Antibody variants against a Methanomicrobiales metal-binding protein

The target is a metal-binding protein from Methanomicrobiales, with this sequence: MHKEELISLHTMLTNVREYLQEQNPDADFTEYDALEITPSQTHRSKIEHKYAIFVLGNAIAKAMREVDNPSAARMADRMHELAERTLKEIEMEG

The starting binder is an antibody Fv, its heavy and light chains each numbered sequentially: VH: QITLKESGPTLVKPTQTLTLTCTFSGFSIDTSGFSVSWIRQPPGKALEWLASIFLYLPNKYNPSLKSRLTVTKDTSKNQVVLTMTNMDPVDTATYYCARYASRGFAYWGQGTLVTVSS VL: DIQMTQSPSSLSTSVGDRVTITCRASQDINKDLAWYQQKPGKAPKLLIYDASKLQSGVASRFSGSGSGTDFTFTISSLQPEDVATYFCQQYYSPPYTFGQGTKLEIK

Every structure and binding outcome here is a computational prediction, and none comes from an experiment.

If you try light P94Y in the starting binder, what outcome for binding would you anticipate? A large predicted improvement. The starting design has no reliable placement on the target, whereas this candidate settles into a pose where light Y94, in CDR-L3, hydrogen bonds to E36 in a target loop. Proline has no hydrogen to donate to a carboxylate, so the reach and hydroxyl of tyrosine plausibly supply an anchor. This candidate becomes the parent, the best design so far and the one on which further edits are made.

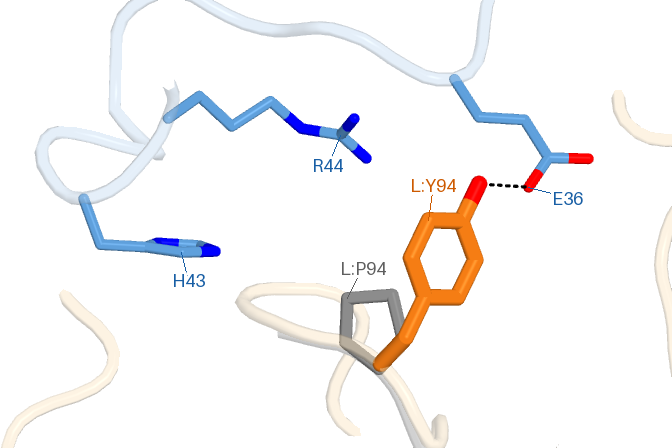
Light P94Y is shown with target E36, H43 and R44, with the old side chain in gray, the new one in orange and the target residues in blue. The close-ups each come from a single predicted structure, whose polar contacts are dashed; the text follows the consensus of the predictions, so the two can differ.

What is the predicted effect of light K53D together with light Y92T on binding? Negative. Light K53, in CDR-L2, forms a salt bridge with target E18, which an aspartate cannot keep. Light Y92, in CDR-L3, lies against target S40, Q41 and H43, with a hydrogen bond to T42 and another from its backbone to H43, while the smaller threonine only grazes S40 and Q41. Light Y94 gains contact with target R44, but that arginine also comes near the like charge of heavy K60. Either edit could account for the decline, and neither is kept.

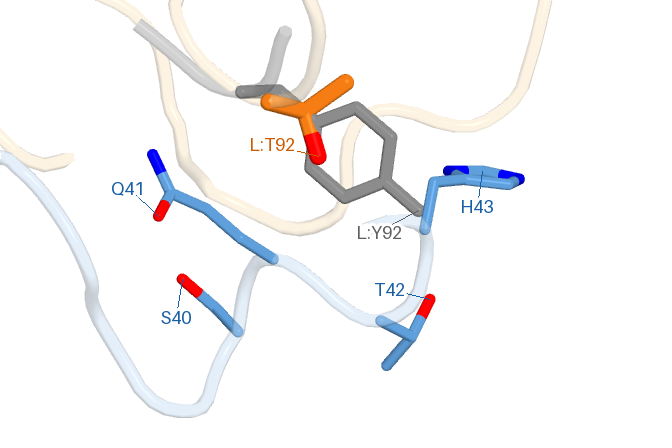
Light Y92T is shown with target S40, Q41, T42 and H43.

How does pairing heavy Y56R with light D32S change the modelled affinity? It probably leaves it unchanged. In CDR-H2, the arginine keeps the tyrosine's contact with target L87 and adds a salt bridge to target E84. In CDR-L1, serine hydrogen bonds to target S40 as the aspartate does. Meanwhile heavy R103 loses its packing against target T38. The gain and loss may offset each other, and the parent stays as it is.

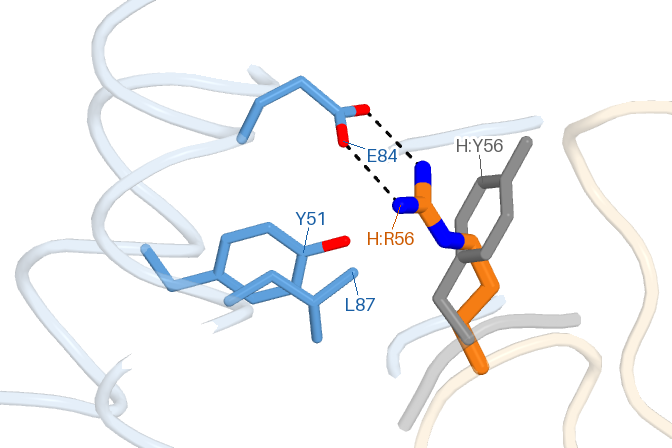
Heavy Y56R is shown with target Y51, E84 and L87.

Does heavy R99P leave the binder holding the target better or worse than the parent? Neither; predicted binding looks about equal. Heavy R99, in CDR-H3, only brushes target T30, and the proline makes no lasting contact. There seems to be little at the interface to lose here, and the edit is not carried forward.

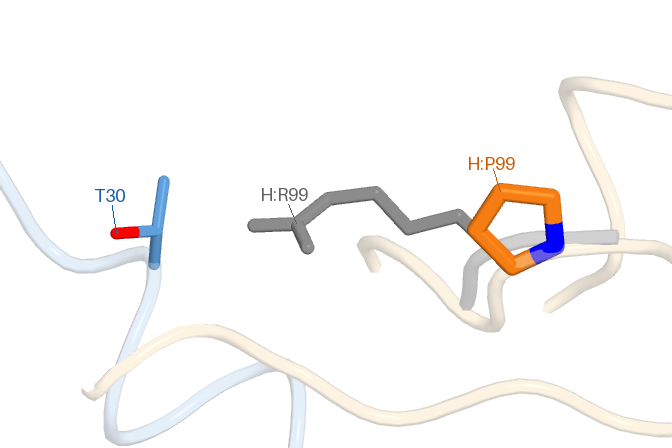
Heavy R99P is shown with target T30.

Is binding diminished in the light Y96L candidate? Yes, it is predicted to be. Light Y96, in CDR-L3, both rests against target E36 and hydrogen bonds to it. Leucine is shorter, has no hydroxyl and hardly reaches the glutamate. Heavy S37 and S52 pick up hydrogen bonds to target E36, and light Y91 gains packing against target T38, but these apparently do not replace the tyrosine. The parent keeps light Y96.

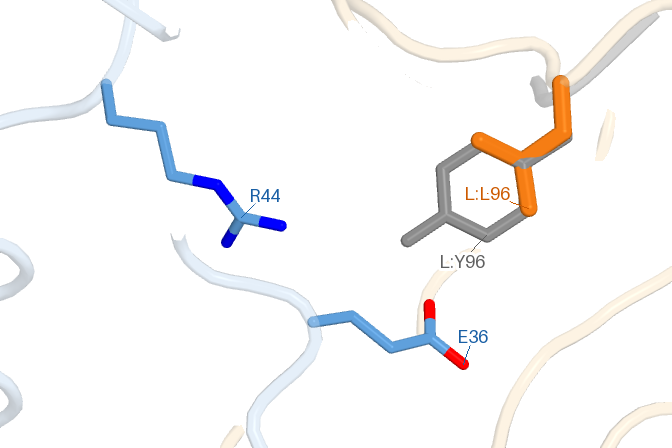
Light Y96L is shown with target E36 and R44.

What would you expect for binding if you try heavy Y100E? A steep predicted decline. In the parent, heavy Y100 of CDR-H3 sits against target E36, and with glutamate there the binder has no dependable pose. A likely reason is that the edit removes an aromatic surface and sets a negative charge beside another carboxylate. The edit is dropped.

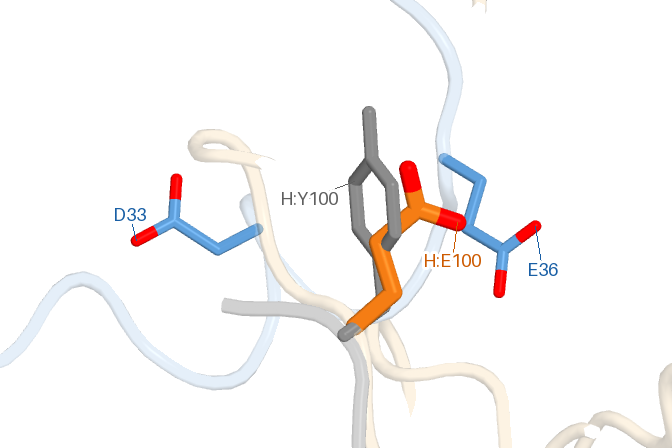
Heavy Y100E is shown with target D33 and E36, with the candidate laid onto the parent's pose.

What effect does heavy S102Y have on computed binding? Positive. Serine at this CDR-H3 position makes only glancing contact with target D33. Tyrosine reaches across to the helical target residues R17, E18 and D33, packing against them and hydrogen bonding to E18. A close approach between the positive charges of heavy R103 and target R17 also disappears. The ring probably covers surface that serine leaves bare, while its hydroxyl suits the acidic surroundings. This candidate becomes the parent, carrying light P94Y and heavy S102Y.

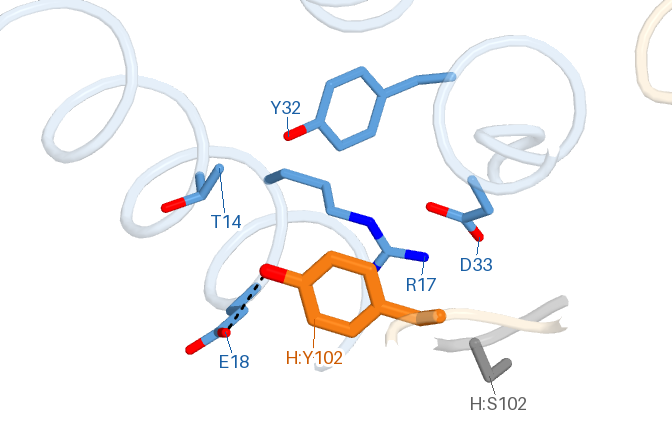
Heavy S102Y is shown with target T14, R17, E18, Y32 and D33.

How does light S93N change affinity for the target? The prediction leaves it about where it is. Light S93, in CDR-L3, lies against target H43, and asparagine keeps that contact while adding a hydrogen bond to the histidine. Heavy S35 also gains a hydrogen bond to target E36. New polar bonds may only repay the cost of displacing water, which could be why no benefit shows. The parent is unchanged.

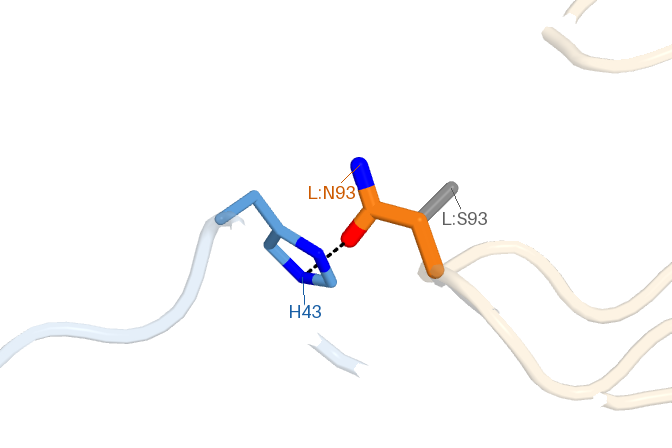
Light S93N is shown with target H43, with the parent laid onto the candidate's pose.

Is binding better or worse than the parent's with light Y96P? Worse, by prediction. Proline gives up both the packing and the hydrogen bond that tyrosine offers target E36, and it finds no steady partner of its own. It could also reshape CDR-L3, but since leucine falls short here too, the missing tyrosine contacts are the simpler explanation. Light Y96 stays.

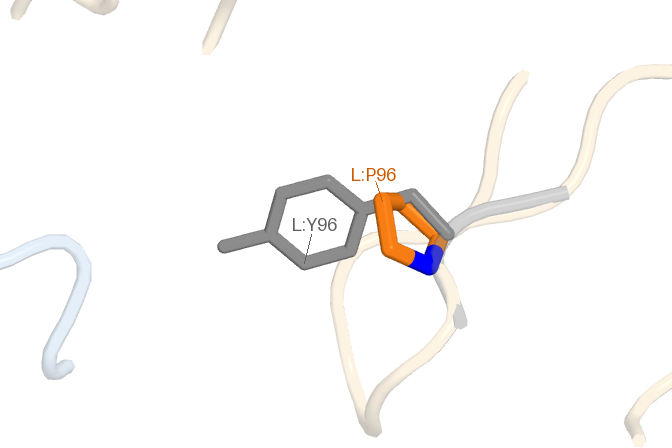
Light Y96P is shown with the parent laid onto the candidate's pose and no target residue near enough to draw.

Does heavy F34Y diminish binding to the target? No, modelled binding is about the same. Either ring at this CDR-H1 position just skims target A34, and the added hydroxyl finds no partner on the target. Nearby, heavy S35 gains a hydrogen bond to target E36, while heavy S32 loses its packing against target E31. The edit is not kept.

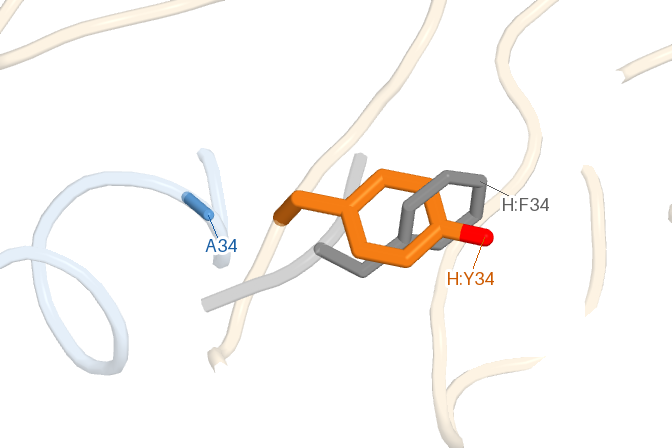
Heavy F34Y is shown with target A34, with the parent laid onto the candidate's pose.

If you try heavy F34L, what outcome would you anticipate? Essentially no change in predicted binding. Leucine touches target A34 as lightly as phenylalanine does. Heavy S32 trades its packing against target E31 for a hydrogen bond to target T30, and heavy S35 again bonds to target E36. With phenylalanine, tyrosine and leucine faring alike, the interface seems not to need a ring here. The parent retains heavy F34.

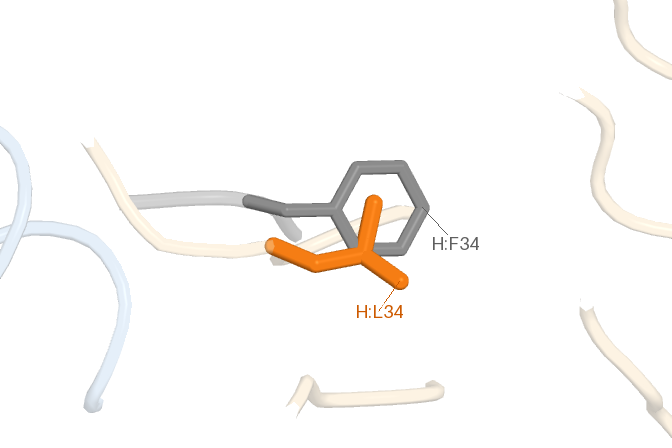
Heavy F34L is shown with no target residue close enough to draw.

What is the effect of heavy S52K on predicted binding? Strongly negative. Heavy S52, in CDR-H2, sits just within reach of target E36, and the lysine candidate cannot be placed on the target with confidence. A positive charge near a glutamate might look attractive, but several binder side chains already surround this one. Lysine probably has no room where serine fits, and the edit is discarded.

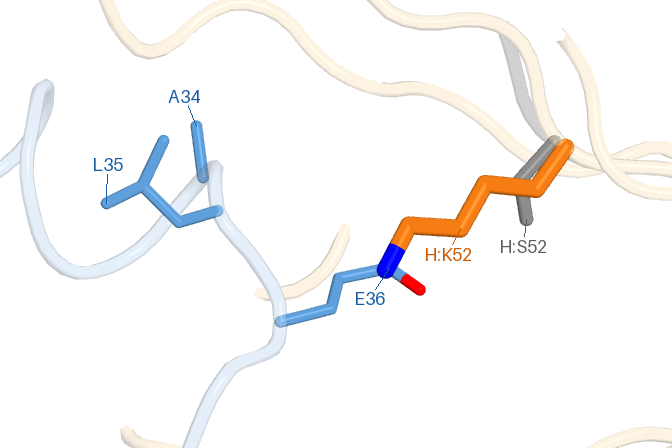
Heavy S52K is shown with target A34, L35 and E36, with the candidate laid onto the parent's pose.

How does light D32K change the computed affinity? It probably lowers it a great deal. Light D32 hydrogen bonds to S40 in the target loop, and with lysine in its place no convincing pose remains. Serine is tolerated here, at least alongside heavy Y56R, so the length or positive charge of lysine is a likelier cause than the loss of the acid. The parent keeps its aspartate.

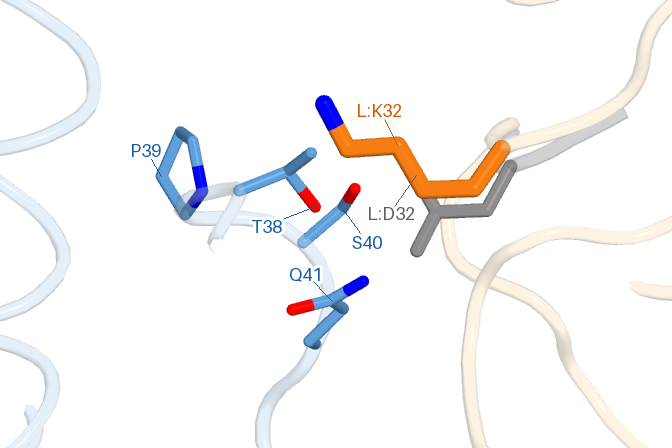
Light D32K is shown with target T38, P39, S40 and Q41, with the candidate laid onto the parent's pose.

Do heavy S35F and heavy Y102V together leave binding better or worse than the parent's? Far worse, in the prediction. In the parent, heavy S35 of CDR-H1 nestles against target A34, and heavy Y102 spans target R17, E18 and D33. The candidate has no trustworthy pose. Phenylalanine may crowd a space suited to serine, and valine lacks the reach and hydroxyl of tyrosine, but the two effects cannot be separated. Neither edit goes forward.

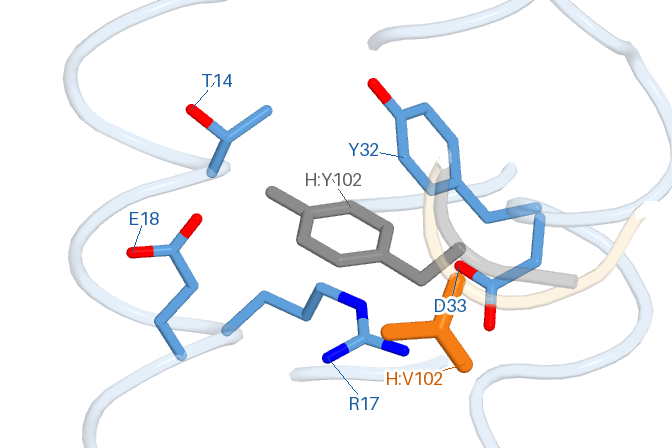
Heavy Y102V is shown with target T14, R17, E18, Y32 and D33, with the candidate laid onto the parent's pose.

Is binding diminished in the light D32N candidate? No, it is expected to stay about level. Asparagine keeps the hydrogen bond to target S40 and adds others to target T38 and the S40 backbone. Light Y92 gains a bond to the backbone of target H43, and light D50 is no longer near the like charge of target E18. Against that, light N30 loses its bond to the backbone of target S40, and light Y92 its packing on that serine. A short polar side chain seems sufficient here, with or without charge. The parent stands.

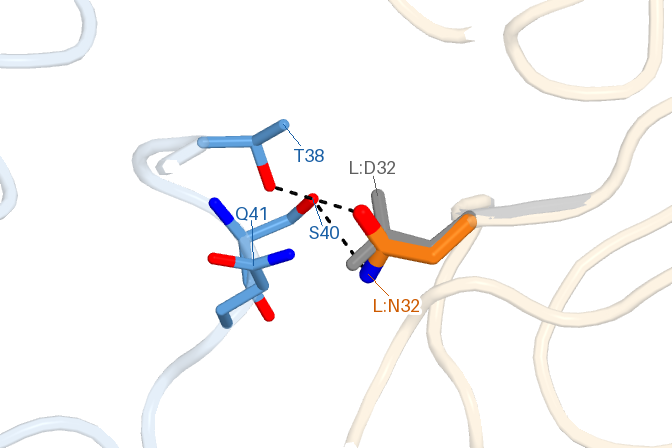
Light D32N is shown with target T38, S40 and Q41, with the parent laid onto the candidate's pose.

What would you anticipate from combining heavy F54V with heavy L57N? An improvement in predicted binding. Both positions lie in CDR-H2. Valine keeps the phenylalanine's contact with target E36, while asparagine gives up the leucine's packing against target L35 and Y51. Between them, heavy L55 now settles against target E31 and A34 and forms a backbone-to-backbone hydrogen bond with A34. The loop may sit more comfortably on the helix, though neither edit can be credited alone. Both pass into the new parent.

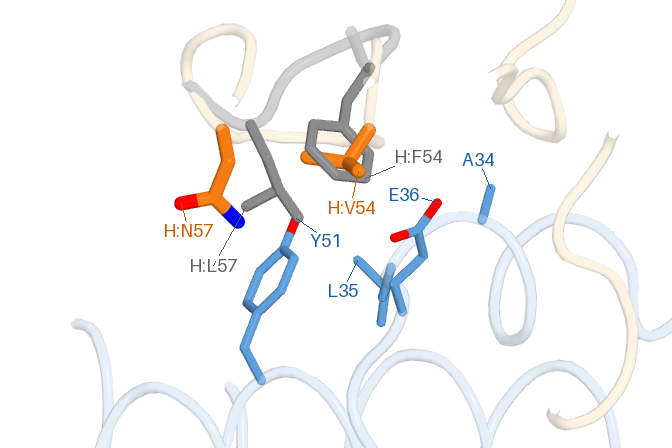
Heavy F54V and heavy L57N are shown with target A34, L35, E36 and Y51.

What does heavy V54Q do for modelled binding? It helps. Where valine rests against target E36, glutamine hydrogen bonds to the backbone of target A34. Heavy L55 loses its contacts with target E31 and A34, and heavy S35 gains a hydrogen bond to target E36. That serine bond also appears in candidates that show no gain, so the glutamine's amide, well suited to meeting backbone near the end of a helix, is the likelier cause. The edit is kept.

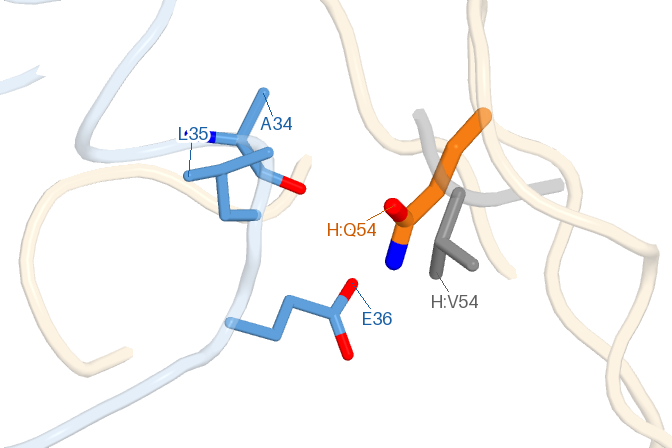
Heavy V54Q is shown with target A34, L35 and E36, with the parent laid onto the candidate's pose.

This last candidate is the best overall and is predicted to bind far better than the start. It carries light P94Y with heavy F54Q, L57N and S102Y: VH: QITLKESGPTLVKPTQTLTLTCTFSGFSIDTSGFSVSWIRQPPGKALEWLASIQLYNPNKYNPSLKSRLTVTKDTSKNQVVLTMTNMDPVDTATYYCARYAYRGFAYWGQGTLVTVSS VL: DIQMTQSPSSLSTSVGDRVTITCRASQDINKDLAWYQQKPGKAPKLLIYDASKLQSGVASRFSGSGSGTDFTFTISSLQPEDVATYFCQQYYSYPYTFGQGTKLEIK

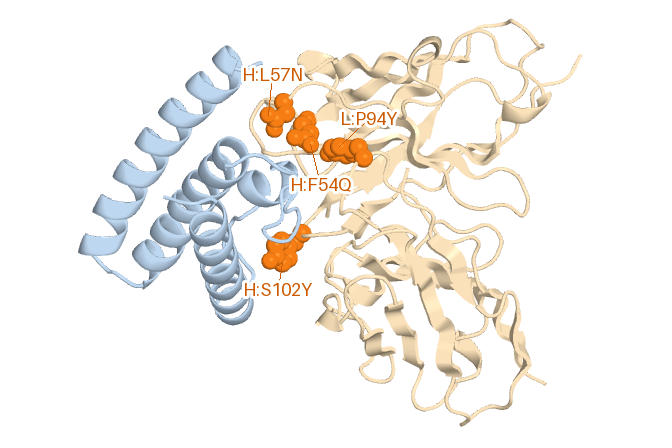
The whole final complex is shown with the target in pale blue, the binder in pale orange and the side chains that differ from the start as orange spheres.

What, then, does this target want from a binder? The predictions favor surrounding target E36 with uncharged hydrogen bond donors and aromatic rings: light Y94 and Y96 and heavy S35 bond to it, and heavy Y100 lies against it. On the target's helices, they favor tyrosine at heavy 102 to cover R17, E18 and D33, and glutamine at heavy 54 to reach the backbone of A34. Along the target loop from T38 to H43, they favor a short polar residue at light 32. Light Y92 on that same loop and light K53 opposite target E18 also look worth keeping, although they are only tested together.

The predictions disfavor an acid at heavy 100, lysine at heavy 52 or light 32, leucine or proline at light 96, and phenylalanine at heavy 35 combined with valine at heavy 102. They are largely indifferent to the edits tried at heavy 34, heavy 99 and light 93, and an extra hydrogen bond or salt bridge does not by itself guarantee better predicted binding.